# A nanobody against the BMX PH domain

The starting design is a nanobody that sets all three CDR loops against the PH domain of mouse cytoplasmic tyrosine-protein kinase BMX. CDR1 and CDR2 lie on the target's strands, while CDR3 reaches a helix and a strand edge. All structures and binding effects here are computed predictions, with no experimental measurements behind them.

Target: KSILEELLLKKSQQKKKMSPNNYKERLFVLTKTSLSYYEYDKMKRGSRKGSIEIKKIRCVEKVNLEEQTPVERQYPFQIVYKDGLLYVYASNEESRCQWLKALQKEIR

Starting design: EVQLVESGGGLVKPGGSLRLSCAASGFEIGRYSLAWFRQAPGKEREFVSAIAISGDIYYADSVKGRFTISRDNAKNSLYLQMNSLRAEDTAVYYCARVIIVNGDGLQPVPNYWGQGTLVTVSS

Co-folded model of the target and the binder:
Amino acid sequence: KSILEELLLKKSQQKKKMSPNNYKERLFVLTKTSLSYYEYDKMKRGSRKGSIEIKKIRCVEKVNLEEQTPVERQYPFQIVYKDGLLYVYASNEESRCQWLKALQKEIR
Amino acid sequence: EVQLVESGGGLVKPGGSLRLSCAASGFEIGRYSLAWFRQAPGKEREFVSAIAISGDIYYADSVKGRFTISRDNAKNSLYLQMNSLRAEDTAVYYCARVIIVNGDGLQPVPNYWGQGTLVTVSS
């Protein structure tokens, strides 16, 4: 059912805070119809925090973001869709490549 | 530092059973997909079984019904219960942290490997 699932770091949609919580870890799940992301605790998937229909995604691409992120999540890409934009960080280049490849395939 | 350490290999007669363990450190196993691979002498490393973050489980056809993958998040360990062992199951078994891609078929993509544990099935 799922094409790809992985814990990724998502840039918070909240604009500005003094808090270091500008980034949220989410379980991202790609299917042929949607890209969804969930809270994830150490034992299981939590509530769905968002979902984007594949047909609404315009493009996905690597980006160069010059901001401090957790060291283990330093491989950003963006997802441009009809109603907005997500910045997502993978933990290594292979992970980023697999997400870009899978998403690009499904949005065609 | 990500480490995966396999144990439980050994010599067993055909029809016997073994349980392999993989102790993970440097990460929490419940946050990643994990897999077992094996490599017989003179052969390429091949997929055996995987467990996704979601808990979905996959097996190679050659082991389906005989092997059972499981994980224990509290012990940060992955297991492979191998029953009804055959001579062709002789191999070094590797634990791996993977990305599971399941588009046009199952394609686990290993990121990190353990050192392996030898299983010998012999009369």

Numbering is sequential along each chain. Binder R31 and D104 form salt bridges with target E25 and K105, respectively, and binder I53 rests against target E6, L27 and Y40.

## CDR2 and CDR3

Could S54L in CDR2 boost the binder's affinity?

Prediction: Yes, it likely does. Serine hydrogen-bonds to target E5, whereas leucine lies against target E5, L27 and R45. Even charged side chains have nonpolar stems, and covering these probably outweighs the lost hydrogen bonds. S54L is carried forward.

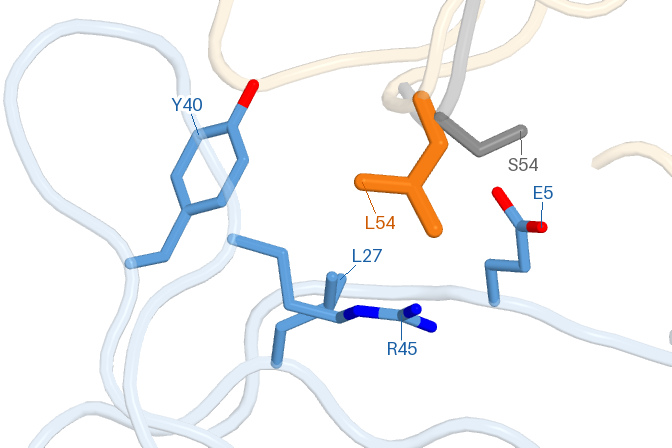
S54L beside target E5, L27, Y40 and R45, with the old side chain gray, the new one orange and target residues blue. Each close-up shows one of several predicted models, with close polar atoms joined by dashes; the discussion ignores those that don't recur across predictions.

How would you describe the impact of I99W with N102Y, both in CDR3?

Prediction: Strongly negative, most likely. In the running best, I99 touches target S95, and N102 pairs backbones with target I3. The variant cannot be placed reliably. Two large rings may crowd the interface, but neither can be blamed individually.

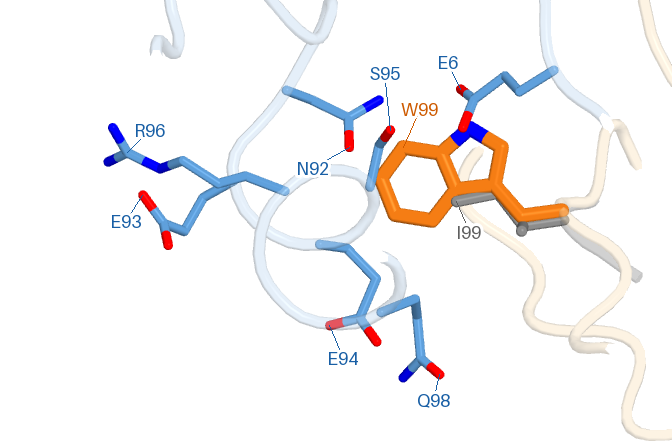
I99W, overlaid on the earlier design's pose, near target E6, E94, S95 and Q98.

If the L54H variant were built, would it beat the running best?

Prediction: Probably not; it would fall short. Histidine regains a hydrogen bond to target E5 but loses leucine's contacts with target L27 and R45. This again suggests that nonpolar coverage matters more here, and leucine stays.

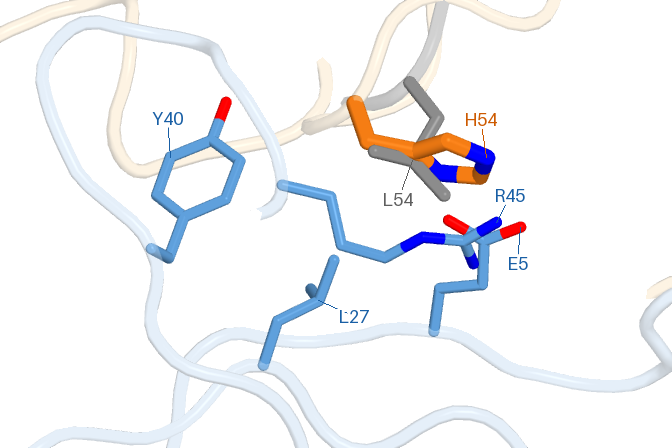
L54H beside target E5, L27, Y40 and R45.

## CDR1 and the neighboring loops

Does the variant with G30M in CDR1 and A52S in CDR2 retain less affinity than the running best?

Prediction: No, it is expected to hold more. Methionine keeps the backbone hydrogen bond to target Y40 and reaches target M43, as does binder R71, although binder L54 loses its packing against target E5. Position 52 only grazes target E5 either way. The methionine pairing is a plausible cause, but it is not tested alone. Both mutations are kept.

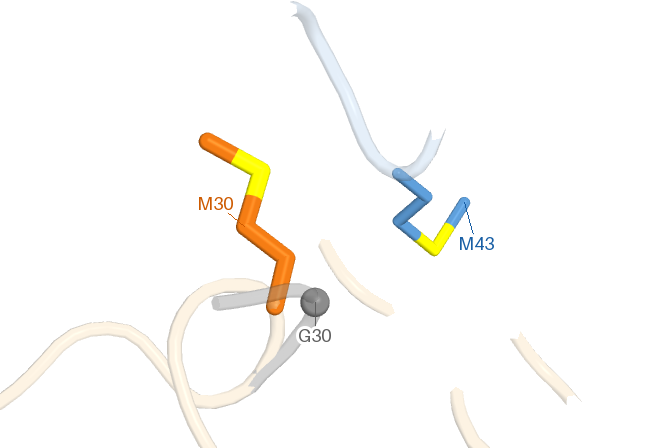
G30M beside target M43.

Would R31Y in CDR1 with V109T in CDR3 bind better or worse than the running best?

Prediction: Far worse, with no dependable modelled pose. Binder R31 had met target L7 and formed the salt bridge to E25, while binder V109 lay against target E94 and Q98. Losing the charge, making position 109 polar, or both could be responsible.

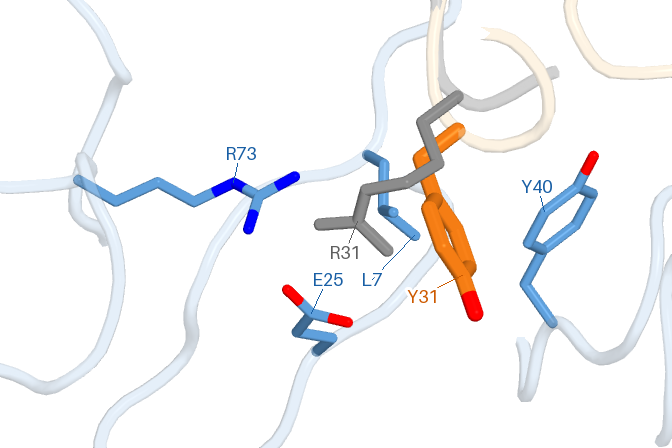
R31Y among target L7, E25, Y40 and R73.

I99Y with N102V: good idea or bad idea for binding?

Prediction: Bad idea; computed binding drops sharply. Binder I99 had rested on target E94 and S95, with binder N102 bonded to the target's I3 backbone. No trustworthy pose emerges, so crowding by the tyrosine ring is only a guess.

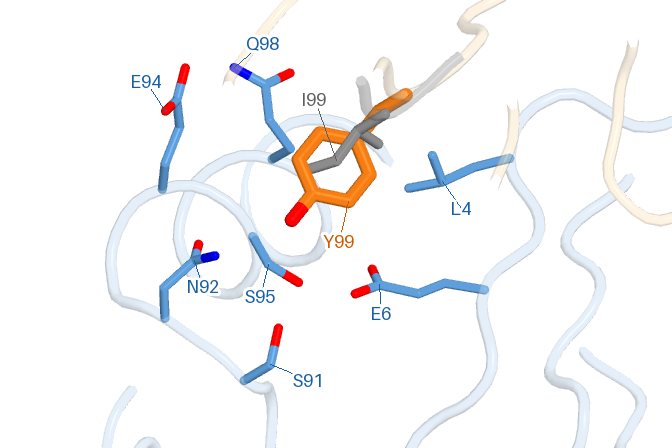
I99Y near target L4, E6, E94, S95 and Q98.

Could R31S with N102S strengthen binding?

Prediction: No, it likely weakens binding greatly. Binder S31 loses the salt bridge to target E25 and only brushes L7. Binder S102 keeps the backbone pairing and adds a hydrogen bond to target S2. Binder Y32 and R97 also engage target E72, but these gains apparently fail to compensate.

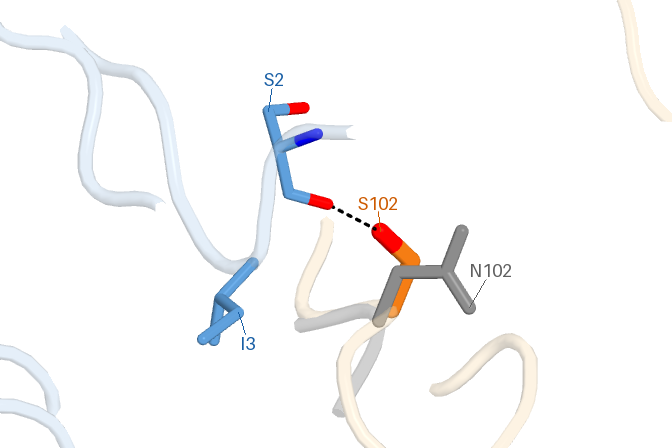
N102S beside target S2 and I3.

## Around the strand edge and helix

What impact would N102A alone have on binding?

Prediction: Very negative, most likely. Alanine preserves the backbone hydrogen bond with target I3, and binder I99 even gains contact with target L4 and Q98. The contacts do not explain this loss.

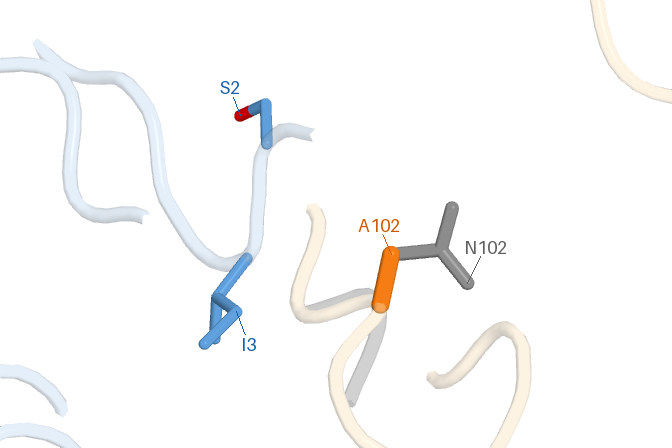
N102A beside target S2 and I3.

Assuming the I99F variant were built, would it outdo the running best?

Prediction: Probably not; it would fall far short. Phenylalanine keeps isoleucine's contacts with target E94 and S95 and adds E6. Meanwhile binder I53 and L54 gain backbone hydrogen bonds to target E5 but give up contacts with target Y40. The ring may fit only by displacing CDR2.

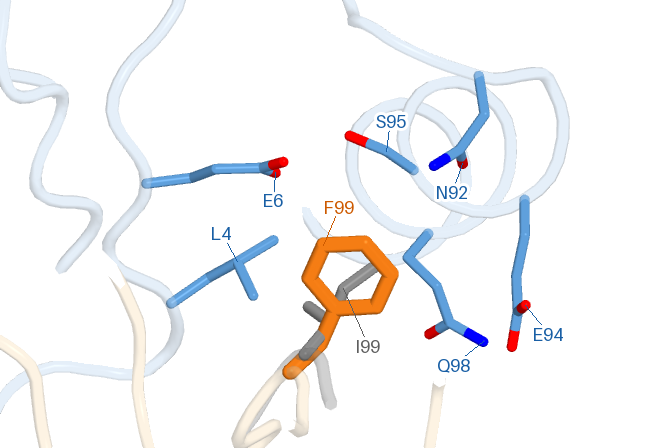
I99F near target L4, E6, E94, S95 and Q98.

Does I57T in CDR2 with V101I in CDR3 leave less affinity than the running best has?

Prediction: Yes, modelled affinity is lower. Position 57 has no lasting target contact with either side chain, and position 101 only skims target I3, L4 and Q98. Binder M30 loses touch with target M43, hinting at an indirect effect.

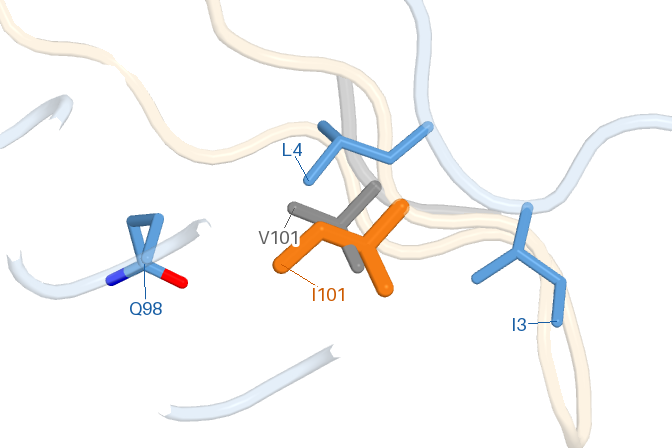
V101I beside target I3, L4 and Q98.

Would Q107R with N111E, both in CDR3, bind better or worse than the running best?

Prediction: Better, as modelled. Binder Q107 had no consistent partner, but arginine hydrogen-bonds to target Q98. Binder N111 only grazed target N92 and E94, but glutamate hydrogen-bonds to N92, despite the like charge of target E6 nearby. Binder L54 and I99 also gain packing on target E5 and Q98, respectively. Either mutation could drive the gain, and both are carried forward.

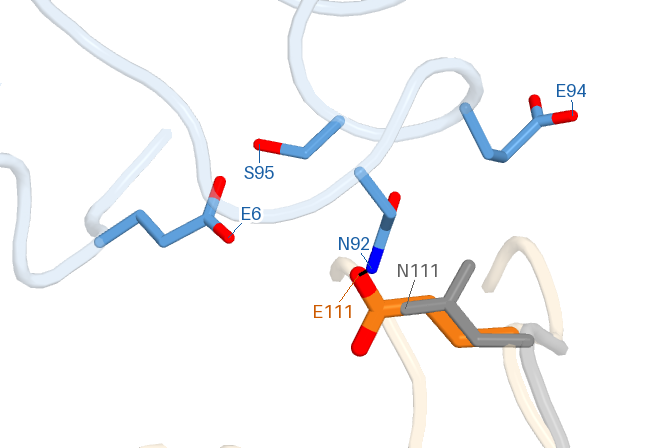
N111E near target E6, N92, E94 and S95.

Is N102A with V109T a good idea or a bad one?

Prediction: A bad one; expected binding falls steeply. Alanine still pairs with target I3, and threonine still meets target E94 and Q98. Elsewhere, binder R107 loses its bond to target Q98 and binder I99 leaves target E94, suggesting a looser hold on the helix.

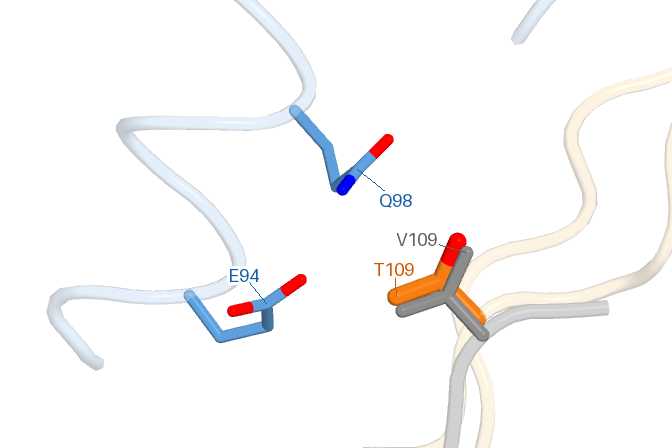
V109T beside target E94 and Q98.

Could I99L with N102A boost affinity?

Prediction: No, binding likely stays level. Leucine trades target E94 and S95 for L4 and E6 while keeping Q98, and alanine retains the backbone pairing. Since N102A alone was costly, leucine may compensate, although that earlier variant also lacked binder R107 and E111. Neither mutation is adopted.

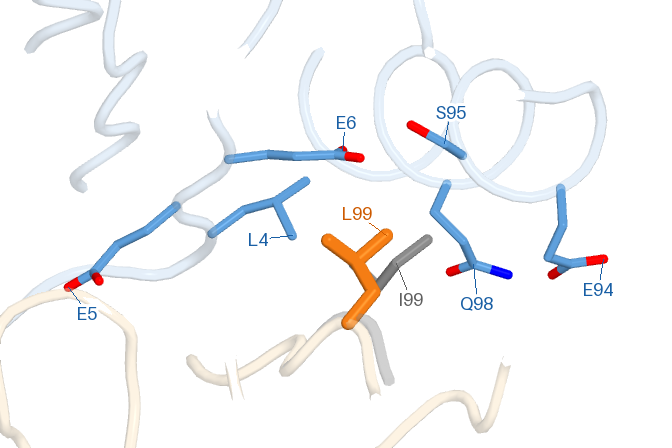
I99L among target L4, E6, E94, S95 and Q98.

How would you describe the effect of V109T by itself?

Prediction: Strongly negative, most likely. Threonine keeps valine's contact with target E94 but loses Q98, and binder R107 loses its bond to that glutamine too. The mutation swaps a methyl for a hydroxyl at nearly the same size, so polarity is the probable problem.

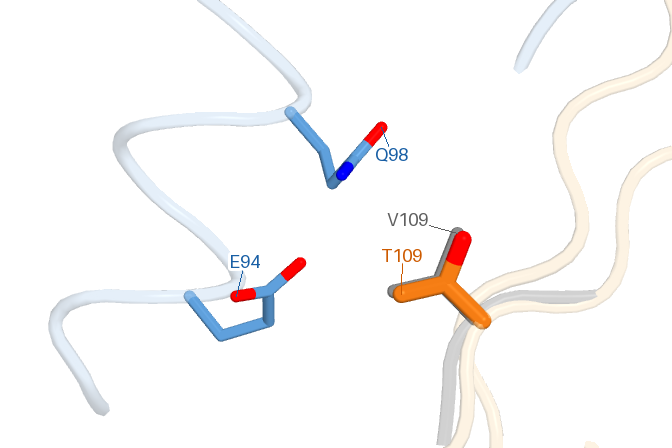
V109T next to target E94 and Q98.

## Across the strands and helix

If M30S and V109T were combined, would the variant beat the running best?

Prediction: Probably not; it would trail far behind. Serine preserves methionine's contacts with target Y40 and M43, while threonine again loses target Q98. V109T alone could account for the drop, so this says little about serine.

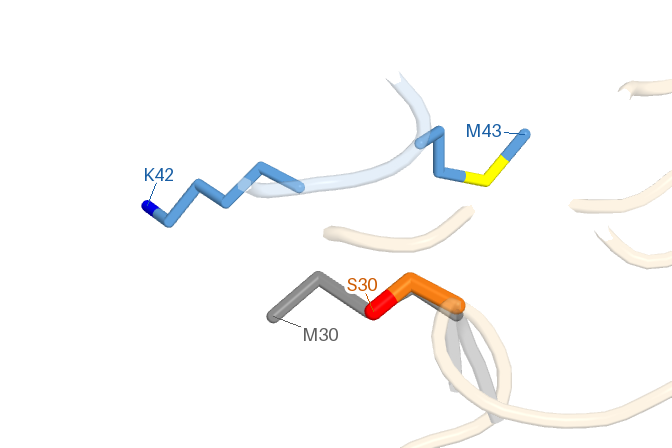
M30S beside target K42 and M43.

Does L54Y with I99R retain less affinity than the running best?

Prediction: Yes, far less is expected, and the binding geometry is uncertain. Binder L54 had covered target E5 and L27, and binder I99 had met target E94, S95 and Q98. Larger, more polar replacements may fit poorly, though their effects cannot be separated.

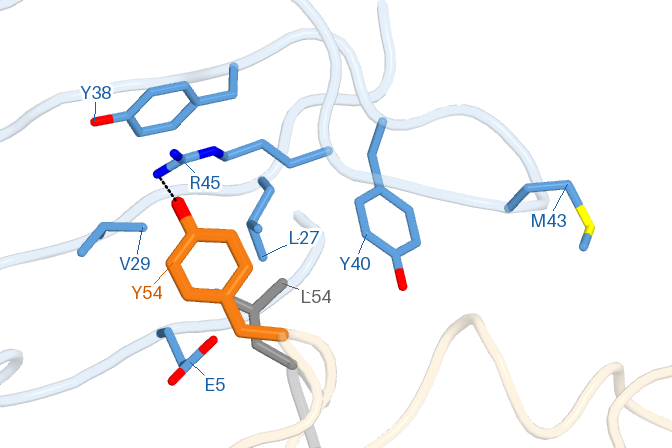
L54Y near target E5, L27, Y38, Y40 and R45.

Would V101I with E111N bind better or worse than the running best?

Prediction: Worse, as computed. Isoleucine settles against target Q98, which valine only skimmed. However, asparagine gives up the hydrogen bond to target N92, and binder I99 loses target E94. Relieving the like-charge pairing with target E6 appears insufficient. V101I also featured in an earlier weaker variant, so either mutation may contribute.

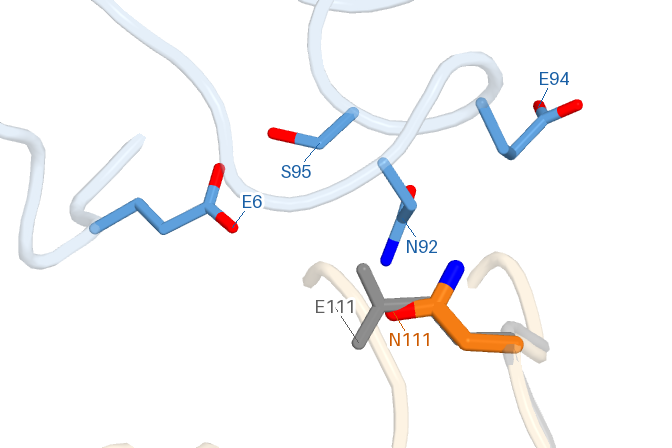
E111N near target E6, N92, E94 and S95.

## The whole interface

The best design overall carries G30M, A52S, S54L, Q107R and N111E. It is predicted to bind far better than the start, with a confidently modelled interface.

Final design: EVQLVESGGGLVKPGGSLRLSCAASGFEIMRYSLAWFRQAPGKEREFVSAISILGDIYYADSVKGRFTISRDNAKNSLYLQMNSLRAEDTAVYYCARVIIVNGDGLRPVPEYWGQGTLVTVSS

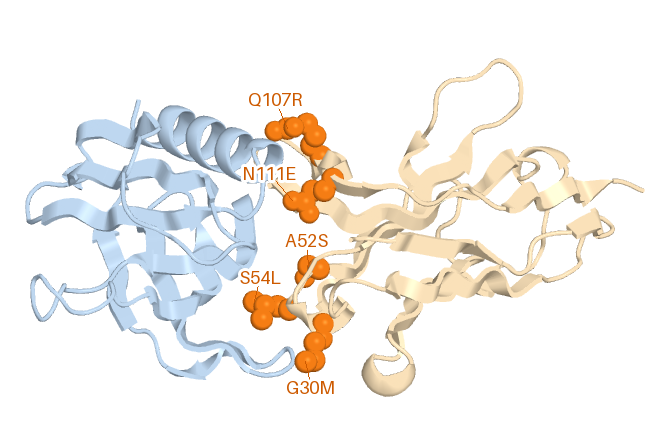
The final complex, with the target pale blue, the binder pale orange and the mutated side chains as orange spheres.

On the target's strands, the predictions favor aliphatic packing by binder I53 and L54 around target L27, with leucine preferred to serine or histidine at 54. They also favor keeping binder R31 opposite target E25, though it was only replaced alongside other mutations. Binder M30, introduced with S52, extends the interface to target M43.

In CDR3, they favor a medium-sized aliphatic residue at 99 and valine at 109 against the helix, flanked by the hydrogen-bonding side chains of R107 and E111. Asparagine is the safer choice at 102, beside target I3, and binder D104 keeps its salt bridge to target K105.

The predictions argue against aromatic bulk at binder position 99 and threonine at 109. They also caution against judging a mutation by its own contacts, since several weaker variants keep or add those while losing others across the interface.